Side-chain swaps in a nanobody against a ClbS/DfsB family protein

The target is a ClbS/DfsB family four-helix bundle protein: MGAGSNHTPDDGGTMGAKQDLLQQAEQEYDGLKAAIKGLDEAQMSQVWLGSWGVREILAHITGWHHEMIPALERLGRGEAAYPDGAYDDFDSWNARFVEVRKGRAPGDILRELDASHRALLSAASRLPDEHFAEGKSASGLVDGVAAGHYREHAEQIRQWRHR

The starting binder is a 118-residue nanobody: EVQLVESGGGVVQPGGSLRLSCAASGFDLIFHAMYWYRQAAGIERELIATIPPMGISIYVDSVKGRFTISRDNSENTMYLQMNSLRAEDTGLYYCARDEERDYDKKYWGQGTLVTVSS

Modelled complex:
């Protein structure tokens, strides 16, 4: 009677971390899209999160994608992602991202978000796996402007919708 | 290793102000949702403020307008400015961050005590 051997493949620490994070970003993006599914234009324009509603949430996420795609590319070249202090004032940056999209239809903002999400993940996929160890800059960037960002806002939107 | 250290707690009279600090190490706090919780004696920890990654700060109604979250990215430190303090604000204040691959779990600091006494 031989017992079958059961072995768990060793991960290389960093070799699976990038793929896991990119997969998680896709899953959380699907969650964000599901959270807004069925909202009409009036609902997407309704203010309920400070001075923001869904359209502002999508706008600032899109803005951060565009800002951080070049940052990922700089990391790939062995450069710093951004200068020290560049993003100390999040509120000013968010206000700019929202303002430049003011007056756009929510559907146009969502189409831009779809494109920027794909572009961000494409930029991240081009970085070598070593950039994605826990605590490394690319891992934090992708979580901050994608996976974790989508999760937090999807939860807020769901809570608002079920009031 | 991810570590969070709160400081700035103390004793203050009603109507007073305190500024709490949460010094982070082992990660860049700019890229993570960060939280403030408080715990009064005999009560579960209560989420009171959130700053999402790159996002707008969110507060529970009981502190809205009185408390302000902020970050100093060059010091890798998050702050909670508490104004117009009330007796019900007394408690142990914690900062927290989500675990990267299990958002149901958090890294916690050890807490800093705020006492508002008349």
């Amino acid at each position: 009677m031989g017992a079958g051997s059961n072995h768990t493949p060793d991960d290389g620490g960093t070799m699976g971390a990038k793929q896991d994070l990119l997969q998680q970003a896709e899953q959380e993006y699907d969650g964000l899209k599901a959270a807004i599914k069925g909202l009409d234009e009036a609902q997407m324009s309704q203010v309920w999160l400070g001075s923001w509603g869904v359209r502002e949430i999508l706008a600032h996420i899109t803005g951060w994608h565009h800002e951080m795609i070049p940052a990922l590319e700089r990391l790939g070249r062995g450069e710093a992602a951004y200068p020290d202090g560049a993003y100390d004032d999040f509120d000013s940056w968010n206000a700019r991202f929202v303002e430049v999209r003011k007056g756009r239809a929510p559907g146009d903002i969502l189409r831009e978000l779809d494109a920027s999400h794909r572009a961000l993940l494409s930029a991240a996929s081009r970085l070598p796996d070593e950039h994605f160890a826990e605590g490394k800059s690319a891992s934090g960037l992708v979580d901050g402007v994608a996976a974790g960002h989508y999760r937090e806002h999807a939860e807020q939107i769901r809570q608002w919708r079920h009031r | 290793e991810v570590q969070l250290v709160e400081s700035g707690g103390g004793v203050v009279q009603p109507g007073g102000s305190l500024r709490l600090s949460c010094a982070a190490s082992g990660f860049d706090l700019i890229f993570h949702a960060m939280y403030w919780y408080r715990q009064a004696a005999g009560i579960e920890r209560e989420l009171i403020a959130t700053i999402p990654p790159m996002g707008i700060s969110i507060y529970v109604d009981s502190v809205k307008g009185r408390f302000t979250i902020s970050r100093d990215n060059s010091e890798n430190t998050m702050y909670l400015q508490m104004n117009s303090l009330r007796a019900e604000d007394t408690g142990l204040y914690y900062c927290a961050r989500d675990e990267e691959r299990d958002y149901d779990k958090k890294y916690w600091g050890q807490g800093t005590l705020v006492t508002v006494s008349s």

The site is mostly helical. The binder's Ile30, Phe31 and Met54 rest on a hydrophobic patch that includes the target's Trp64, Tyr82, Tyr87 and Phe90. Its CDR2 and CDR3 loops also meet a charged stretch holding the target's Glu134, Asp143, Arg151 and Glu152. Numbering is sequential along each chain, with no antibody scheme.

All structures and binding changes here are computed, not measured in a lab. Each variant is built on and compared with the reference, meaning the best design so far.

1. After F31K, M54L and R101S, does predicted binding go down? Yes, sharply. In the reference, binder Phe31 lies against the target's Tyr82 and Leu141, Met54 against its Trp64 and Phe90, and Arg101 makes only glancing contact. The variant cannot be placed reliably. Putting lysine into a hydrophobic patch is a plausible cost, but no single swap can be blamed.

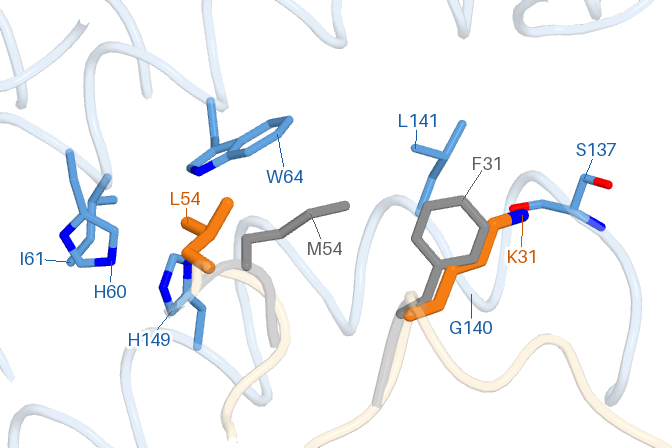
M54L and F31K laid onto the reference pose, with old side chains gray, new ones orange and target residues, including Trp64 and Leu141, blue. Each close-up shows one of several predicted models, with close polar atoms joined by dashes; the text goes by what most predictions agree on, which may be fewer bonds.

2. Does D102L raise predicted binding? It doesn't; the result is flat. Neither aspartate nor leucine holds a steady contact from this CDR3 position, so the starting design remains the reference.

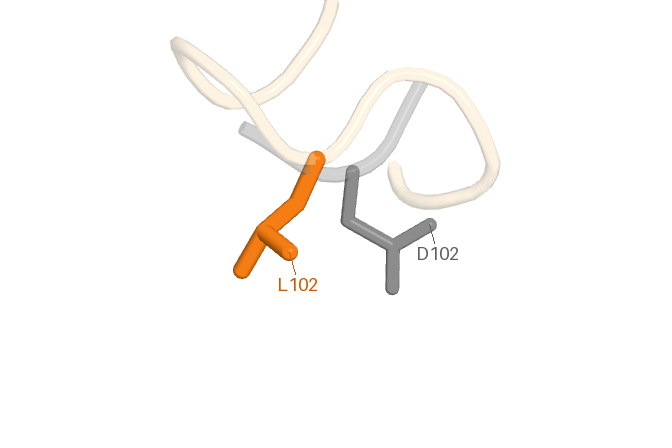
D102L, with no target residue near enough to draw.

3. Is the combination Y35F, E100R and Y103W a gain or a loss? A predicted loss. Phenylalanine lacks the hydroxyl that binder Tyr35 offers to target Glu152, and tryptophan replaces a tyrosine that hydrogen-bonds to target Asp143. Arginine reverses the binder's charge beside target Glu134. The new binding geometry is uncertain, and the three effects cannot be separated.

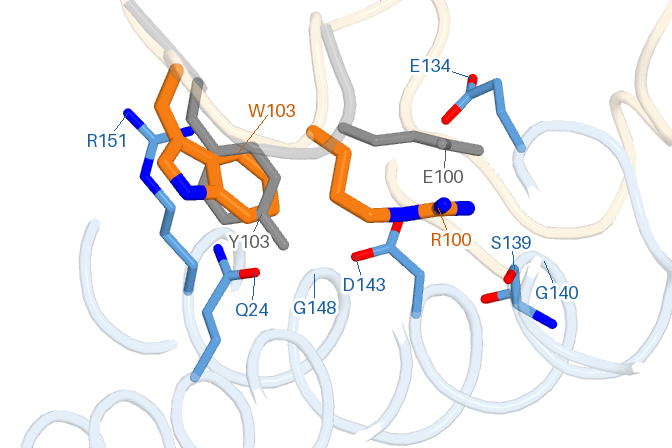
Y103W and E100R, with the target's Gln24, Glu134, Asp143 and Arg151.

4. What does G55Q do to binding strength? It is predicted to be unaffected. The CDR2 glutamine reaches the target's His149 and hydrogen-bonds to its His153, where glycine made little contact. However, the binder's Ile56 loses target Trp52 and its Ile58 loses target Gln156, which may cancel the benefit.

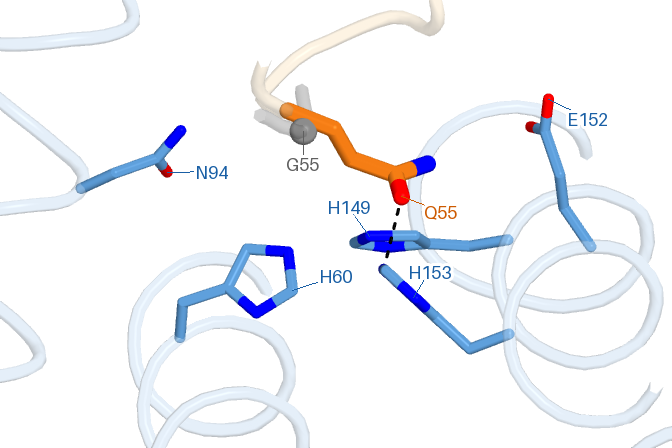
G55Q, with the target's His60, Asn94, His149 and His153.

5. Do P52L, P53R and E99R make the binder stickier? Yes, far stickier in the prediction, and all three enter the reference. In CDR2, Arg53 forms salt bridges with the target's Asp143 and Glu152, which proline cannot do. Leu52 adds contact with that same glutamate, while CDR3 position 99 has no steady partner before or after. The salt bridges are the likeliest explanation, though this variant does not isolate them.

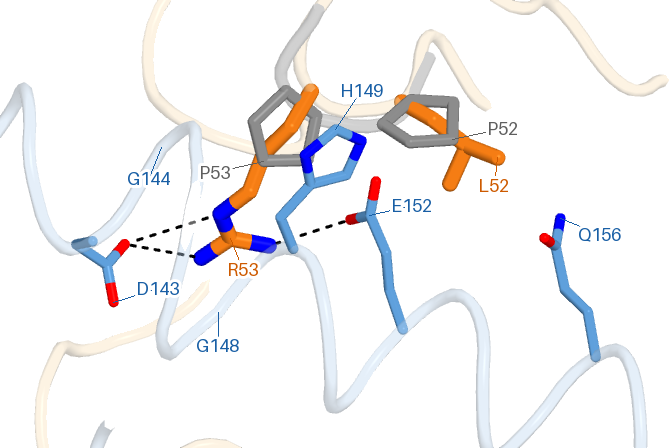
P53R and P52L, with the target's Asp143, His149 and Glu152.

6. How does L52R rate? Beneficial, by the prediction, and it is carried forward. Leucine leaned on target Glu152, whereas arginine lies against target Gln156 and hydrogen-bonds to it. Binder Asn73 also regains a hydrogen bond to target Asp88. The gain may owe more to positive charge near an acidic surface than to any one bond.

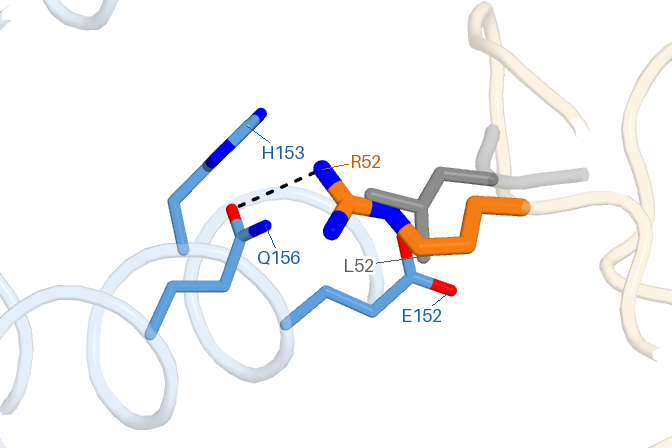
L52R, with the target's Glu152, His153 and Gln156.

7. With D102L on this newer reference, does predicted binding go down? No, it stays level, and the swap is left out. The backbone of binder Leu102 gains a hydrogen bond to target Gln24. Next door, Tyr103 loses its contact with that glutamine and its hydrogen bonds to the target's Asp143 and Gly148, suggesting an even trade.

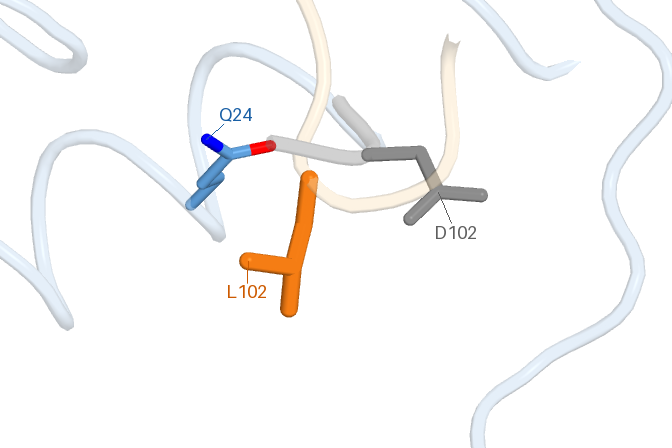
D102L, with the target's Gln24.

8. Does R53K raise predicted binding? It doesn't; it lowers it. Lysine keeps the salt bridge to target Asp143 but loses both the bridge and the backbone hydrogen bond to target Glu152. Arginine's broad guanidinium group seems able to span two acids where lysine's single amine serves only one.

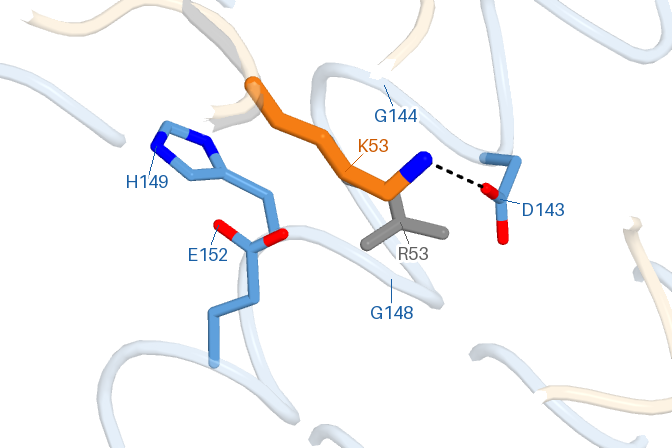
R53K, with the target's Asp143, Gly148 and Glu152.

9. Is R97Y a gain or a loss for modelled binding? Seemingly neither, so Arg97 stays. This CDR3 arginine forms a salt bridge with target Glu134, and tyrosine finds no lasting partner. Binder Arg99 takes over the bridge, which may explain why so little changes.

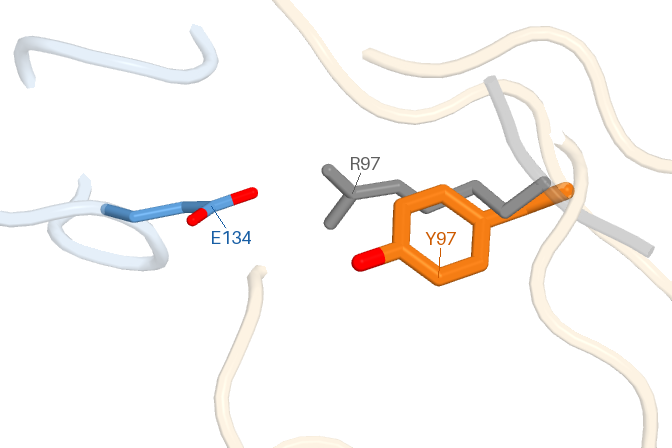
R97Y, with the target's Glu134.

10. What is the impact of Y103N? Predicted binding strength decreases. The CDR3 tyrosine lies against the target's Gln24, Gly148 and Arg151, with hydrogen bonds to Asp143 and the Gly148 backbone. Asparagine merely grazes Arg151, and is probably too short to cover that surface.

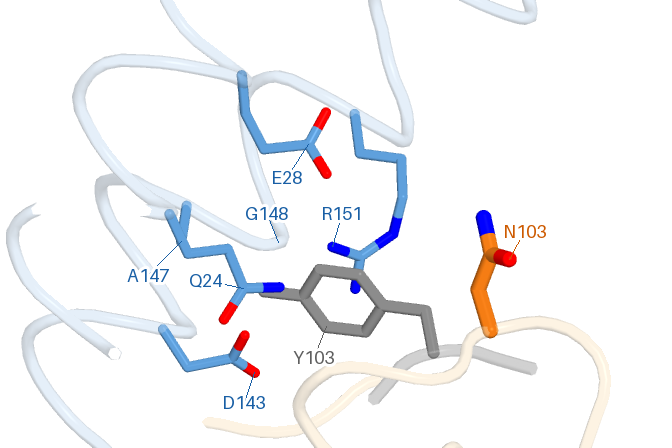
Y103N, with the target's Gln24, Asp143, Gly148 and Arg151.

11. Do G26E, I30T and Y103F make the binder stickier? No, it is predicted to be about equally sticky, and none is kept. In CDR1, position 26 stays at the fringe, and Thr30 only brushes the target's Tyr87 and Phe90, where isoleucine sat snugly. Binder Phe103 gives up tyrosine's hydrogen bonds but keeps its packing and adds the target's Glu28 and Ala147. The ring may matter more than the hydroxyl, though the other swaps could mask a cost.

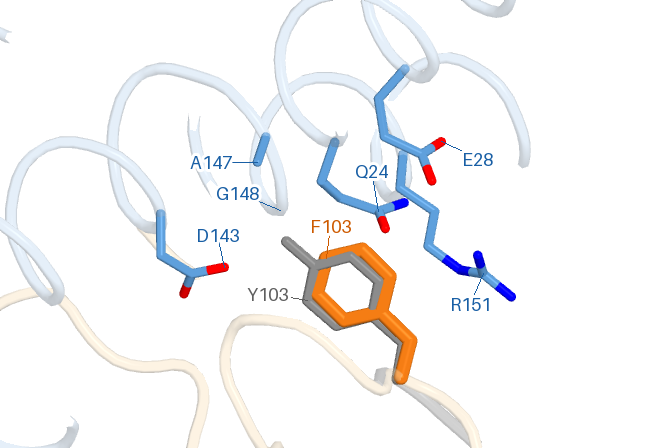
Y103F, with the target's Gln24, Glu28, Ala147 and Arg151.

12. How do I30L, R52Y and Y103K rate together? Very harmful, by the prediction. The binder shifts on the target. Its Leu30 still meets the aromatic patch, but Tyr52 gives up the positive charge and the hydrogen bond to target Gln156, and Lys103 holds no steady contact. Losing the ring at 103 fits the Y103N result, though the damage may be shared.

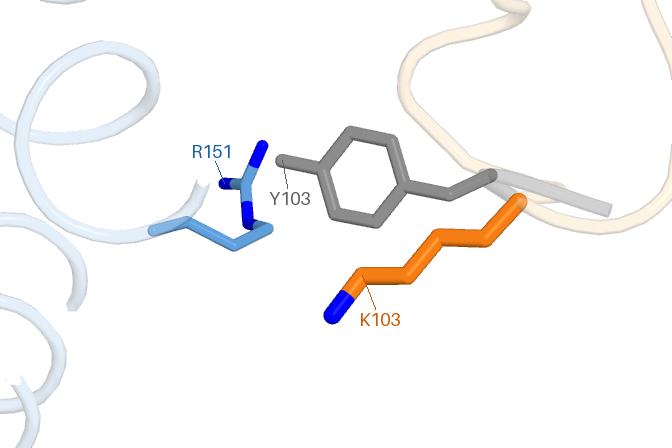
Y103K beside the target's Arg151, with the old binder laid onto the new pose.

13. After I56L, does computed binding fall? No, it stays level. Either side chain only skims target Asp91 from CDR2, so the change of shape has little to act on.

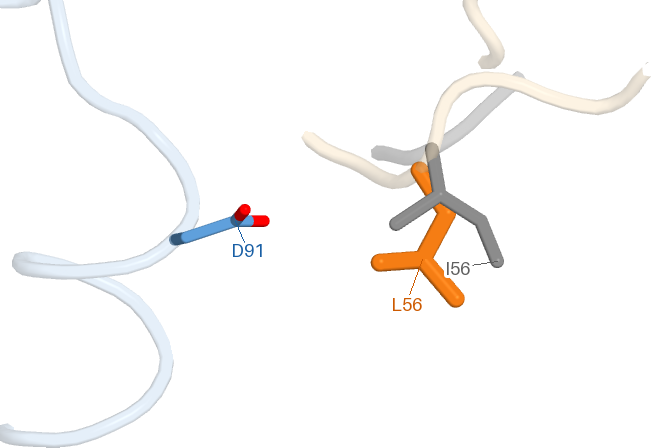
I56L, with the target's Asp91.

14. Does E100I raise predicted binding? It does, and Ile100 joins the reference. The CDR3 glutamate hydrogen-bonded to target Ser139 but sat close to the negative charge of target Glu134. Isoleucine rests against the target's Ser139 and Asp143 with no charge. Relief from repulsion probably outweighs the lost hydrogen bond.

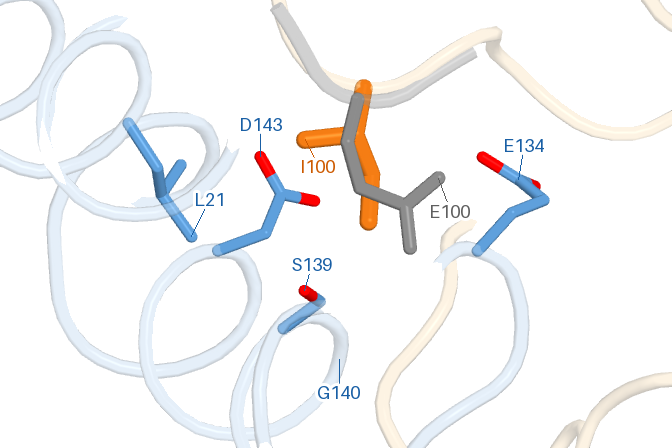
E100I, with the target's Glu134, Ser139 and Asp143.

15. Is R53S a gain or a loss? A large predicted loss. Serine contacts target Phe90 and gives up both salt bridges, along with arginine's packing against the target's Gly144, Gly148 and His149. Binder Arg52 picks up a bridge to target Glu152, but that is apparently too little to compensate.

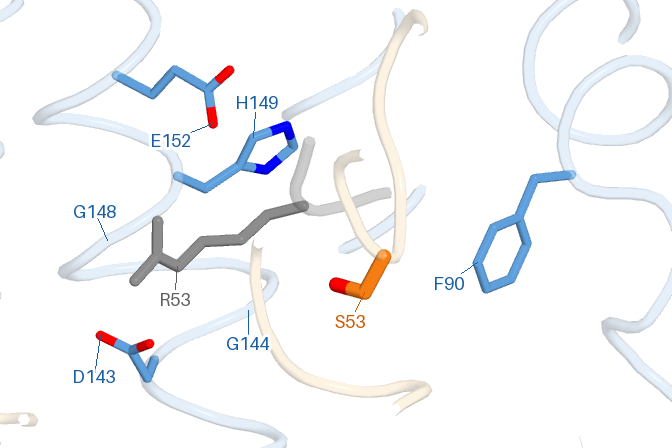
R53S, with the target's Phe90, Asp143 and Glu152.

16. What does I100Q do to binding strength? It is essentially unaffected in the prediction, so isoleucine stays. Glutamine hydrogen-bonds to the side chain and backbone of target Ser139 and still touches target Asp143. A polar and a hydrophobic residue do about equally well, supporting the idea that removing the negative charge is what counts.

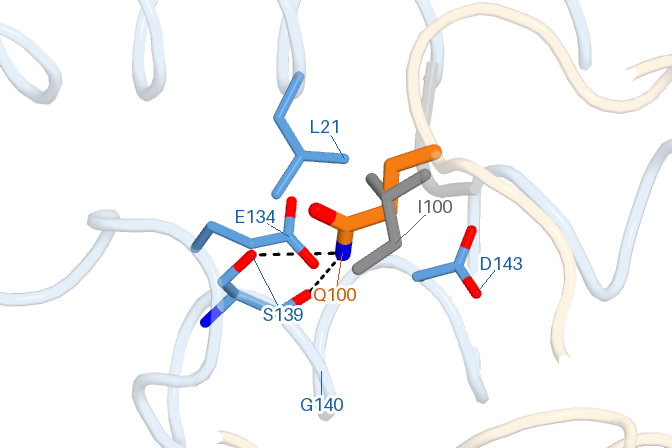
I100Q, with the target's Glu134, Ser139 and Asp143.

17. Does R52K make the binder stickier? No, it is modelled as about equally sticky, and Arg52 remains. Lysine loses the hydrogen bond to target Gln156 and hardly reaches that residue or target Glu152. Those close contacts therefore look dispensable, and the shared positive charge may be the useful feature.

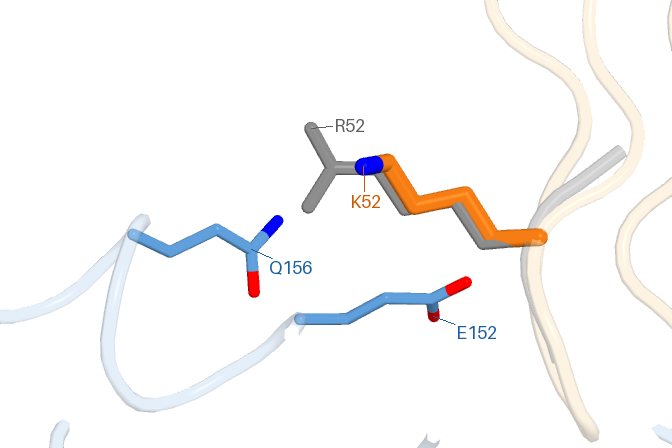
R52K, with the target's Glu152 and Gln156.

18. How does R53K rate with Ile100 now in the binder? Harmful to predicted binding. Lysine bridges to target Asp143 and this time keeps the backbone hydrogen bond to target Glu152, but the salt bridge to that glutamate passes to binder Arg52. Charge alone again seems insufficient at position 53.

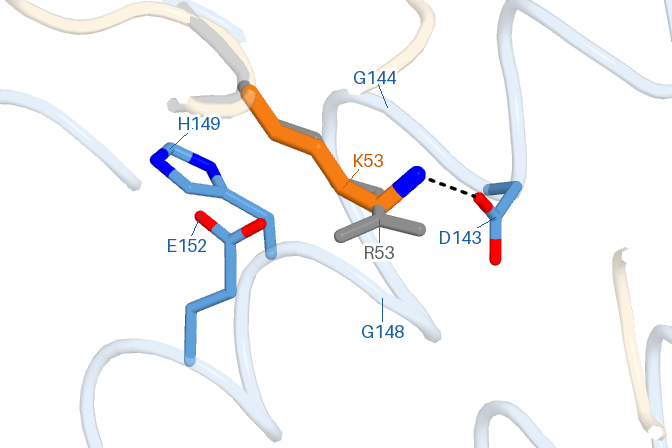
R53K, with the target's Asp143, Gly144, His149 and Glu152.

The best design overall is variant 14, which is predicted to bind far better than the start. It carries P52R, P53R, E99R and E100I: EVQLVESGGGVVQPGGSLRLSCAASGFDLIFHAMYWYRQAAGIERELIATIRRMGISIYVDSVKGRFTISRDNSENTMYLQMNSLRAEDTGLYYCARDRIRDYDKKYWGQGTLVTVSS

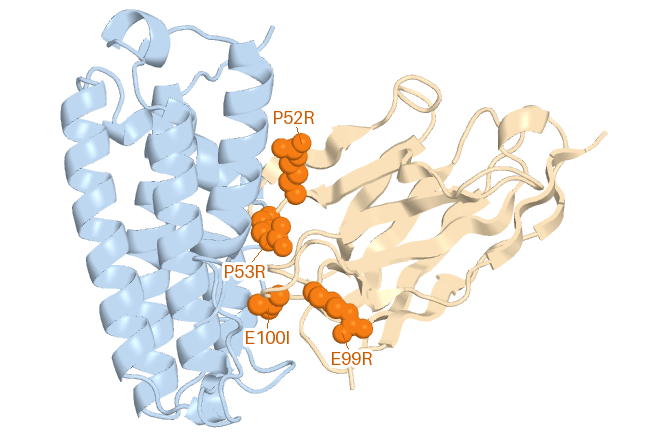
The final complex, with the target pale blue, the binder pale orange and side chains that differ from the start as orange spheres.

So what does this target want from a binder? Above all, the predictions favor arginine at binder position 53, spanning the target's Asp143 and Glu152. They also favor a positive residue at 52, either arginine or lysine, and an uncharged one at 100, either isoleucine or glutamine. At 103 they favor a ring against the target's Gln24, Gly148 and Arg151: tyrosine, or possibly phenylalanine.

The binder's Ile30, Phe31 and Met54 cover the hydrophobic patch, though none is tested alone. Its Arg97, Arg101 and Asp104 add salt bridges to the target's Glu134, Asp20 and Arg151, respectively. The swaps tried at binder positions 55, 56, 97 and 102 make little predicted difference.

The predictions argue against shortening the binder's Arg53, even to lysine, removing the ring at 103, or leaving an acid at 100 beside target Glu134. More tentatively, they also argue against putting a charge into the hydrophobic patch.